# Designing an antibody Fv against RuvA

The target is the Holliday junction branch migration complex subunit RuvA from Salinibacter ruber.

Target sequence (residues named without a prefix): MIDYVSGTLVDKTTDSALVDVNGLGYRVHVPTSTYKRLPDTDEEVTLHTYHYLREDDESLYGFATKAERTVFETMTGVSRVGPKLALSALSAMTPTELRDHVMEGDKSRLTQISGVGTKTADRLIVELRDRLADLDVLEDTSPLSGGSDARAEARADALEALTELGLSKADAERSIRQVLRDNAGIQSADELVRRALKADQE

Starting Fv (heavy chain H: and light chain L:, each numbered sequentially): VH: QVQLQESGPGLVRPSQTLSLTCTVSGYSISSDYYWSWVRQPPGRGLEWIGYIYYSGSTTYNPSLKSRVTMLRDTSKNQFSLRLSSVTAADTAVYYCARDSYYYTSGDYYEPFDYWGQGSLVTVSS VL: DIQMTQSPSSLSASVGDRVTITCRASQSISSYLNWYQQKPGKAPKLLIYAASSLQSGVPSRFSGSGSGTDFTFTISSLQPEDIATYYCQQDYDTPLTFGQGTKVEIK

Predicted complex (target, then binder):
Amino acid sequence: MIDYVSGTLVDKTTDSALVDVNGLGYRVHVPTSTYKRLPDTDEEVTLHTYHYLREDDESLYGFATKAERTVFETMTGVSRVGPKLALSALSAMTPTELRDHVMEGDKSRLTQISGVGTKTADRLIVELRDRLADLDVLEDTSPLSGGSDARAEARADALEALTELGLSKADAERSIRQVLRDNAGIQSADELVRRALKADQE
Amino acid sequence: QVQLQESGPGLVRPSQTLSLTCTVSGYSISSDYYWSWVRQPPGRGLEWIGYIYYSGSTTYNPSLKSRVTMLRDTSKNQFSLRLSSVTAADTAVYYCARDSYYYTSGDYYEPFDYWGQGSLVTVSS
Amino acid sequence: DIQMTQSPSSLSASVGDRVTITCRASQSISSYLNWYQQKPGKAPKLLIYAASSLQSGVPSRFSGSGSGTDFTFTISSLQPEDIATYYCQQDYDTPLTFGQGTKVEIK
Repeated sequence: MIDYVSGTLVDKTTDSALVDVNGLGYRVHVPTSTYKRLPDTDEEVTLHTYHYLREDDESLYGFATKAERTVFETMTGVSRVGPKLALSALSAMTPTELRDHVMEGDKSRLTQISGVGTKTADRLIVELRDRLADLDVLEDTSPLSGGSDARAEARADALEALTELGLSKADAERSIRQVLRDNAGIQSADELVRRALKADQE
Repeated sequence: QVQLQESGPGLVRPSQTLSLTCTVSGYSISSDYYWSWVRQPPGRGLEWIGYIYYSGSTTYNPSLKSRVTMLRDTSKNQFSLRLSSVTAADTAVYYCARDSYYYTSGDYYEPFDYWGQGSLVTVSS
Repeated sequence: DIQMTQSPSSLSASVGDRVTITCRASQSISSYLNWYQQKPGKAPKLLIYAASSLQSGVPSRFSGSGSGTDFTFTISSLQPEDIATYYCQQDYDTPLTFGQGTKVEIK
């Protein structure tokens, strides 16, 4: 059971990374969103992995965030949903966006996923609604390497600002989580702080 | 083995409601799959009416949506079609079918396709 | 609605001939295309799904190819029991839609 790989990035393509871990080269399949966050070759990288094992298929899948891995596991756990569909979904949208579109029943956004028409979108909405309801959206913003995520930066800045204003870390995290549950698309630390302070007063 | 059987009146008067029931044996309609109604006017092609997903969610052909209701009775393992305000244009053989699904990237597919034998419904005064 | 256009509407061929039927979608349906065989008085029978995948129990003389908008169904060596009407059908978008059918007869 390989939960992560951490080593030197030897090679990358738009859908894979070759990671050298002390002389063992792991070829890890990645969604486009993770590919875009990979560092340059010869730099260190850590990927959250999922070891996909079937009778005649063994592959290692890798993700920049735990939320992405959770979406992949959740989707591939649905009958007749395989790893290629799950990667296509993660290449088209974030875990938070996928969850929100599934919860809202938004077929038109789901059909933007490569190879997904309205019939497949109907199925995804039904199959994933309960399975994605508890997805922890804060983990989606934890970068593993090299890149920055405006939402992760905004959350970190907001948390720091709220604690400097006197909230406990637990209270600040709870307030930010509540604001993001209601307004998942906020990318401004100022807006997060302003809304979190208003919610705390109520 | 999975079997589907249509039942209902073979003759319906204009402006009345056409009602058909599909009885399924060998597989639970609440376990998986889409459960569909398809019709074929005599000597003509096939027209999809709608389906019920195993969860109970329904989707209807927009051309018929204002007149169509599909329901299921999971205790009897049956799903049904009601088509209101029928005209002679609704004369057809009506099929129920278990409709399969797949993802084309080569991940998974479900190769099953089961149809009932069809029930002719004539709309005539 | 996605329109499915089959060609030809009918054909006549000898036993052993190679038979080709085409199906064109009005917009891309990826490979979400099925081929059905229907004999007189019978329900349709699925032969090919996902454009090229052969349903279990279907003879290997039947095949399908294509993606996007243009699809082809082939019987490599026509047999007497293959007299039927053949339909393509997309299951990419609802409403699910069928081609108008191709009647295949023996000379």

All structures and outcomes here are computed predictions, and none has been tested in the laboratory.

## The loop from Gly115 to Gly117

Round 1. What happens with asparagine in place of H:Asp107 and tryptophan in place of L:Tyr32?

Result: The design is about level with the start by the score, and neither replacement is kept. The tryptophan lies across Gly115, Val116 and Gly117 but lacks the tyrosine's hydrogen bond to the Gly115 backbone. The asparagine gives up the aspartate's hydrogen bonds to the backbone of Lys84 and Leu85. The pose shifts, and new contacts with Asp122 and Lys119 may offset these losses.

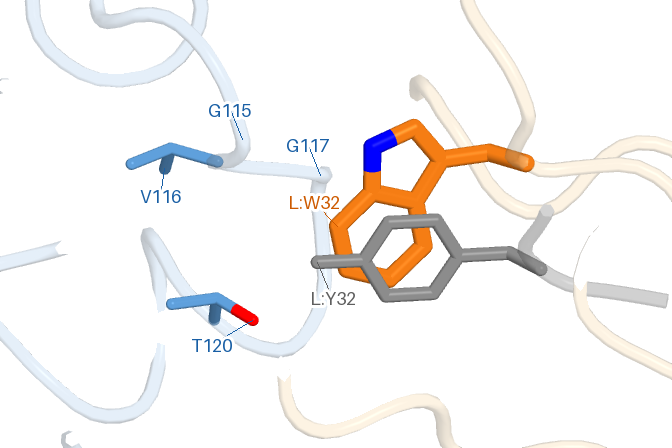
Tryptophan (orange) in place of L:Tyr32 (gray), with the target's Gly115, Val116, Gly117 and Thr120 in blue. Here and below, any dashes link polar atoms that lie close in one sampled model; the text counts only contacts that most of the models share.

Round 2. How does tryptophan in place of L:Tyr32 fare alone?

Result: By the score it is far inferior to the start. The tyrosine rests against Gly115, whereas the variant has no reliable predicted pose from which to read contacts. The larger ring seems to be tolerated only in some settings, such as alongside H:Asn107.

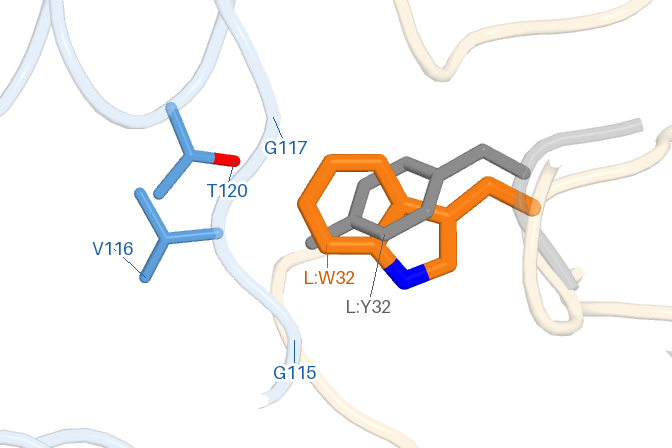
Tryptophan in place of L:Tyr32, shown with Gly115, Val116, Gly117 and Thr120.

## Around Thr118 and Lys119

Round 3. What comes of serine in place of both H:Tyr34 and L:Tyr92?

Result: The pair is far superior by the score and becomes the best design so far. H:Tyr34 touches Lys119 and hydrogen-bonds to its backbone, while serine there makes no lasting contact. L:Ser92 keeps a backbone hydrogen bond with Lys119 but loses the ring's contact with Val116 and Gly117.

The Fv shifts, bringing H:Tyr103 against Arg54, H:Glu110 against Lys119, and H:Gly106 into a backbone hydrogen bond with Lys84. Removing bulk may allow this new seating, though this round alone cannot say which serine matters.

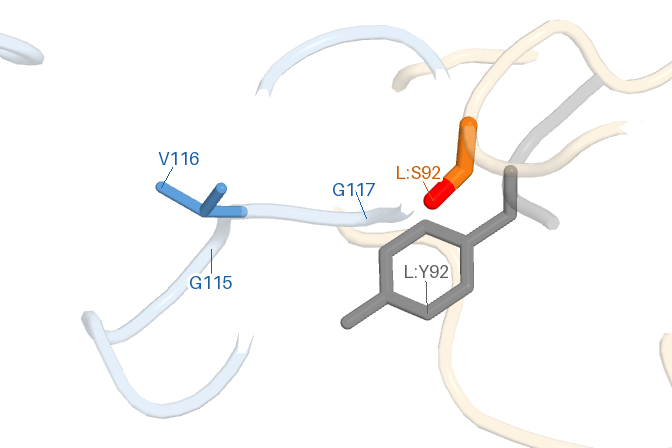
Serine in place of L:Tyr92, shown with Gly115, Val116 and Gly117.

Round 4. What follows from histidine in place of L:Asp91 and tyrosine in place of L:Ser92?

Result: This variant is far inferior by the score, so the two-serine design stays. Before the change, L:Asp91 grazes Lys119 and L:Ser92 bonds to its backbone. Afterwards the Fv cannot be placed with confidence, so contacts cannot explain the drop.

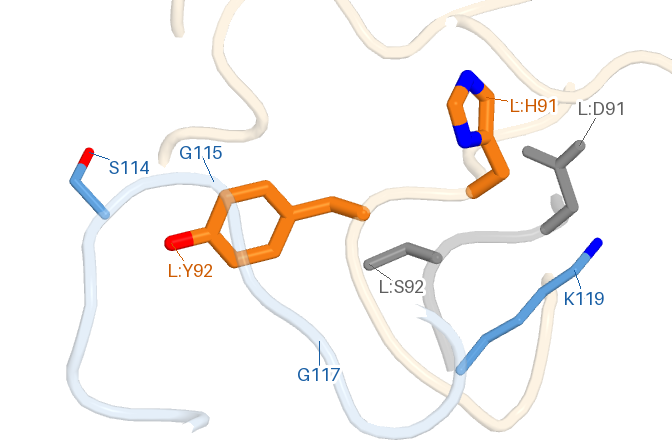
Histidine in place of L:Asp91 and tyrosine in place of L:Ser92, with Ser114, Gly115, Gly117 and Lys119.

Round 5. What does tyrosine in place of L:Ser92 do by itself?

Result: It is superior by the score and is carried forward. The ring covers Gly115, Val116 and Gly117, and its backbone bonds with Thr118 as well as Lys119. Glycines leave the main chain exposed, which probably suits a flat aromatic ring.

The best design so far now differs from the start only by H:Ser34, which therefore earns the credit for round 3. The comparison also points to the histidine as the problem in round 4.

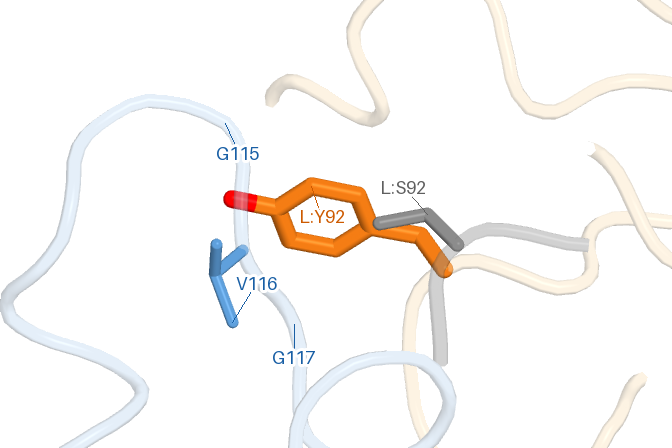
Tyrosine in place of L:Ser92, shown with Gly115, Val116 and Gly117.

Round 6. How does the design respond to tyrosine in place of H:Ser34, aspartate in place of H:Ser100 and tyrosine in place of L:Thr94?

Result: The trio proves far inferior by the score and is dropped. H:Tyr34 meets Arg80, whereas the serine only skims Lys119, and neither residue at H:100 holds a stable contact. L:Tyr94 leans on Thr118 and Lys119 without the threonine's hydrogen bonds to Thr118. Renewed bulk at H:34 is a plausible cause, but the replacements are not separated.

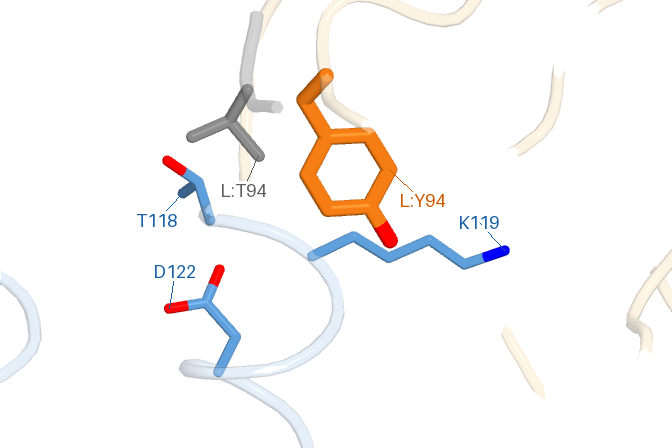
Tyrosine in place of L:Thr94, shown with Thr118, Lys119 and Asp122.

## The surface by Arg80 and Arg123

Round 7. What is the effect of tyrosine in place of H:Ser34 with tryptophan in place of H:Tyr101?

Result: By the score, the design is far inferior, and both replacements are set aside. H:Tyr34 turns a faint contact with Lys119 into hydrogen bonds to the backbone of Lys119 and Arg123. The tryptophan retains contact with Arg80 and Arg123 and adds Val81, Leu85 and Thr120, but loses the tyrosine's hydrogen bond to Glu127. The pose moves and H:Tyr103 leaves Arg54, suggesting that the extra local contacts come at the cost of overall fit.

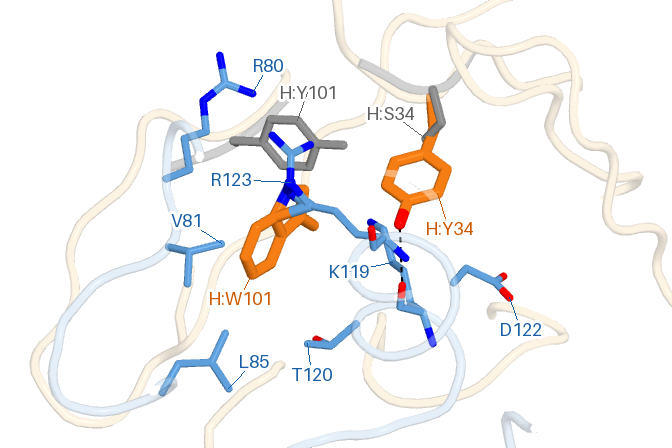
Tryptophan in place of H:Tyr101 and tyrosine in place of H:Ser34, with the old binder laid onto the new pose and Arg80, Leu85, Lys119 and Arg123 among the residues drawn.

Round 8. What about methionine in place of H:Tyr108?

Result: The score is about unchanged, and the tyrosine stays. Its ring runs along Ser79 to Gly82, and the residue hydrogen-bonds with Ser79 and Arg123. The flexible methionine settles against Thr120 and Arg123 instead. Gains elsewhere, including a salt bridge from H:Asp32 to Arg123, may balance what is lost.

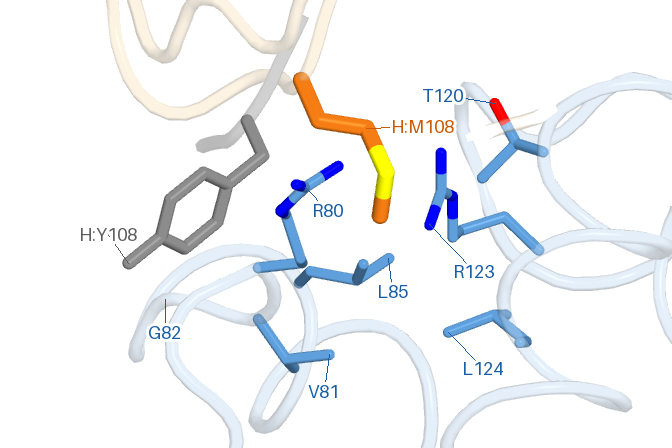
Methionine in place of H:Tyr108, with target residues including Arg80, Val81, Gly82, Thr120 and Arg123.

## Along the helix from Thr118 to Glu127

Round 9. What do histidine in place of H:Ser57 and tyrosine in place of L:Thr94 bring?

Result: Together they are superior by the score, and both enter the best design so far. Position H:57 trades a glancing contact with Val126 for one with Asp122. L:Tyr94 keeps the backbone hydrogen bond to Thr118, lies along Thr118, Lys119 and Asp122, and hydrogen-bonds to Asp122. Elsewhere, H:Ser34 and H:Tyr51 gain hydrogen bonds to Arg123.

The tyrosine's longer reach makes it the likelier contributor. However, it is never tested alone, and it also appears in the far inferior design of round 6.

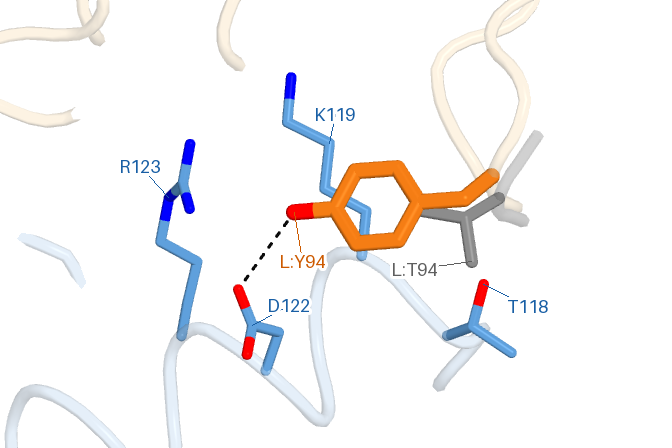
Tyrosine in place of L:Thr94, shown with Thr118, Lys119, Asp122 and Arg123.

Round 10. How do arginine in place of H:Ser55 and histidine in place of L:Asp91 fare?

Result: The combination is far inferior by the score and is not kept. The arginine forms a salt bridge with Glu127, where the serine has no regular partner. The histidine, like the aspartate, only brushes Lys119. The hydrogen bonds from H:Ser34 and H:Tyr51 to Arg123 disappear, which may contribute to the drop.

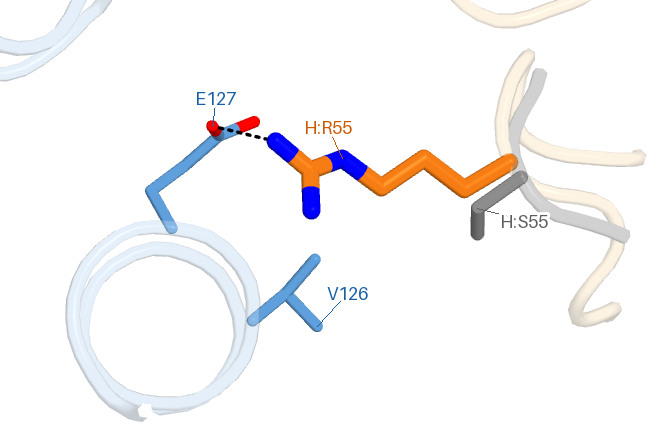
Arginine in place of H:Ser55, shown with Val126 and Glu127.

Round 11. What happens with lysine in place of H:His57 and aspartate in place of H:Glu110?

Result: By the score this roughly ties with the best design so far, which stays. The lysine converts a marginal contact with Asp122 into a salt bridge and touches Val126, but it also approaches the target's like-charged Lys107. The shorter aspartate preserves the glutamate's salt bridges to Lys119 and Arg123. Attraction and repulsion may cancel at H:57, while charge may matter more than length at H:110.

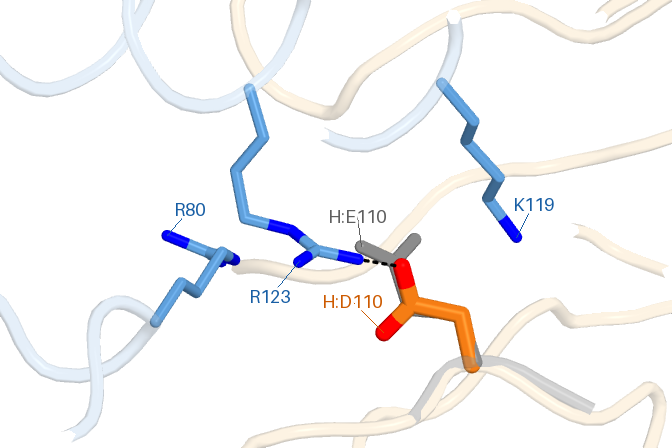
Aspartate in place of H:Glu110, shown with Arg80, Lys119 and Arg123.

Round 12. What does histidine in place of L:Asp91 do alone?

Result: This single replacement is far inferior by the score, so the aspartate remains. Both side chains make only slight contact with Lys119, so direct contacts explain little. As in round 10, H:Ser34 and H:Tyr51 lose their bonds to Arg123. Removing a negative charge near Lys119, or adding a ring there, may disturb the neighbouring interface.

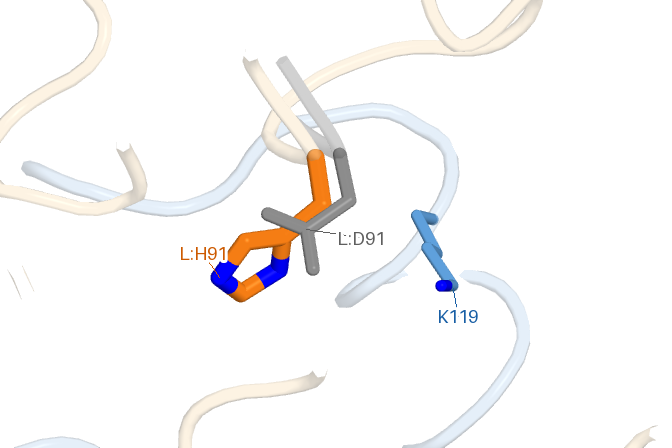
Histidine in place of L:Asp91, shown with Lys119.

Round 13. What comes of asparagine in place of H:Thr59, with serine in place of both L:Tyr32 and L:Tyr92?

Result: The variant comes out far inferior by the score and is discarded. It yields no trustworthy pose. Beforehand, H:Thr59 just reaches Asp122 and L:Tyr32 skims Gly115 and Thr120, while L:Tyr92 covers Gly115 to Gly117. Losing that cover probably hurts, in line with round 5, but each replacement's share is unknown.

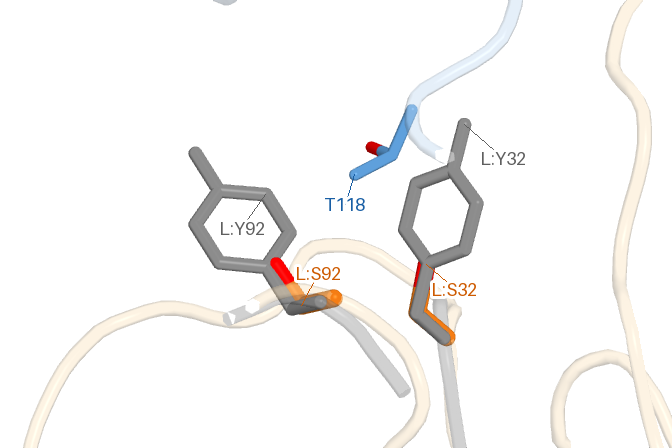
Serine in place of L:Tyr92 and L:Tyr32, shown with Thr118 and the old binder laid onto the new pose.

Round 14. How does arginine in place of H:Ser55 fare by itself?

Result: It is about even by the score, and the serine is retained. The arginine again adds a salt bridge to Glu127, but the one between H:Asp99 and Lys119 is lost, perhaps cancelling the gain. Together with round 12, this assigns the drop in round 10 to the histidine.

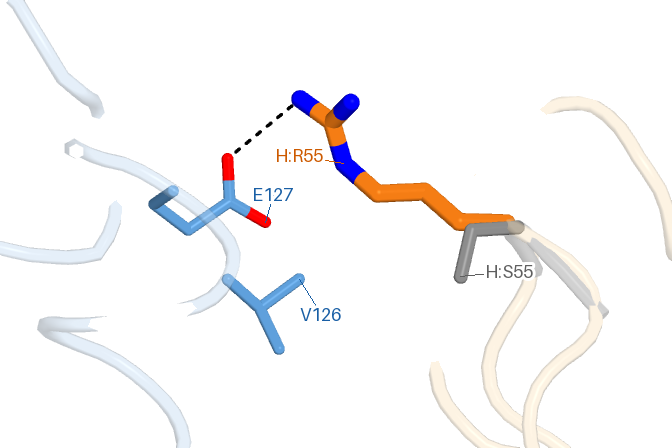
Arginine in place of H:Ser55, with Val126 and Glu127 of the target.

## What RuvA wants from a binder

The best design overall comes from round 9. It carries serine in place of H:Tyr34, histidine in place of H:Ser57 and tyrosine in place of L:Thr94. It is far superior to the start by the score, and its interface is predicted with confidence.

Final Fv: VH: QVQLQESGPGLVRPSQTLSLTCTVSGYSISSDYSWSWVRQPPGRGLEWIGYIYYSGHTTYNPSLKSRVTMLRDTSKNQFSLRLSSVTAADTAVYYCARDSYYYTSGDYYEPFDYWGQGSLVTVSS VL: DIQMTQSPSSLSASVGDRVTITCRASQSISSYLNWYQQKPGKAPKLLIYAASSLQSGVPSRFSGSGSGTDFTFTISSLQPEDIATYYCQQDYDYPLTFGQGTKVEIK

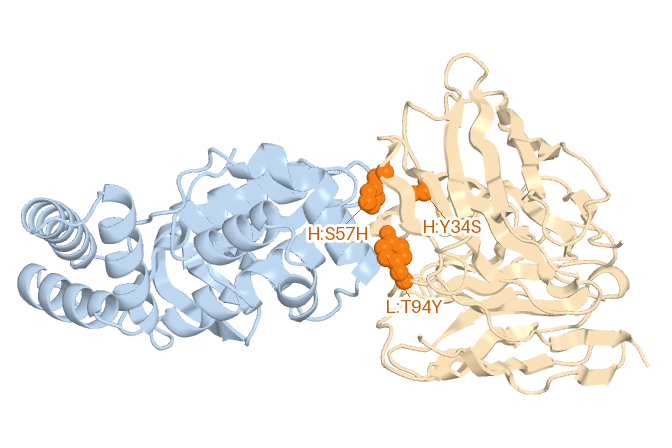
The whole final complex, with the target pale blue, the binder pale orange and the side chains that differ from the start as orange spheres.

The predictions favor acidic side chains facing the target's basic residues: H:Asp32 at Arg80, H:Asp99 at Lys119, and glutamate or aspartate at H:110 for Lys119 and Arg123. They also favor keeping L:Asp91, despite its slight contact.

Tyrosines carry much of the remaining modelled interface. L:Tyr92 covers Gly115 to Gly117, and L:Tyr94, favored together with H:His57, follows the helix to Asp122. H:Tyr51, H:Tyr53 and H:Tyr54 supply hydrogen bonds around Arg123 and Glu127. H:Tyr101 and H:Tyr108 lie against Ser79 and Arg80, although methionine is tolerated at H:108. H:Tyr103 reaches Arg54 and Asp57, while nearby H:Gly106 and H:Asp107 bond to the backbone of Lys84 and Leu85.

The clearest predicted gain comes from a small serine at H:34. The predictions disfavor tyrosine there, histidine at L:91, serine at L:92 and tryptophan alone at L:32, and they show no clear benefit from adding salt bridges at H:55 or H:57.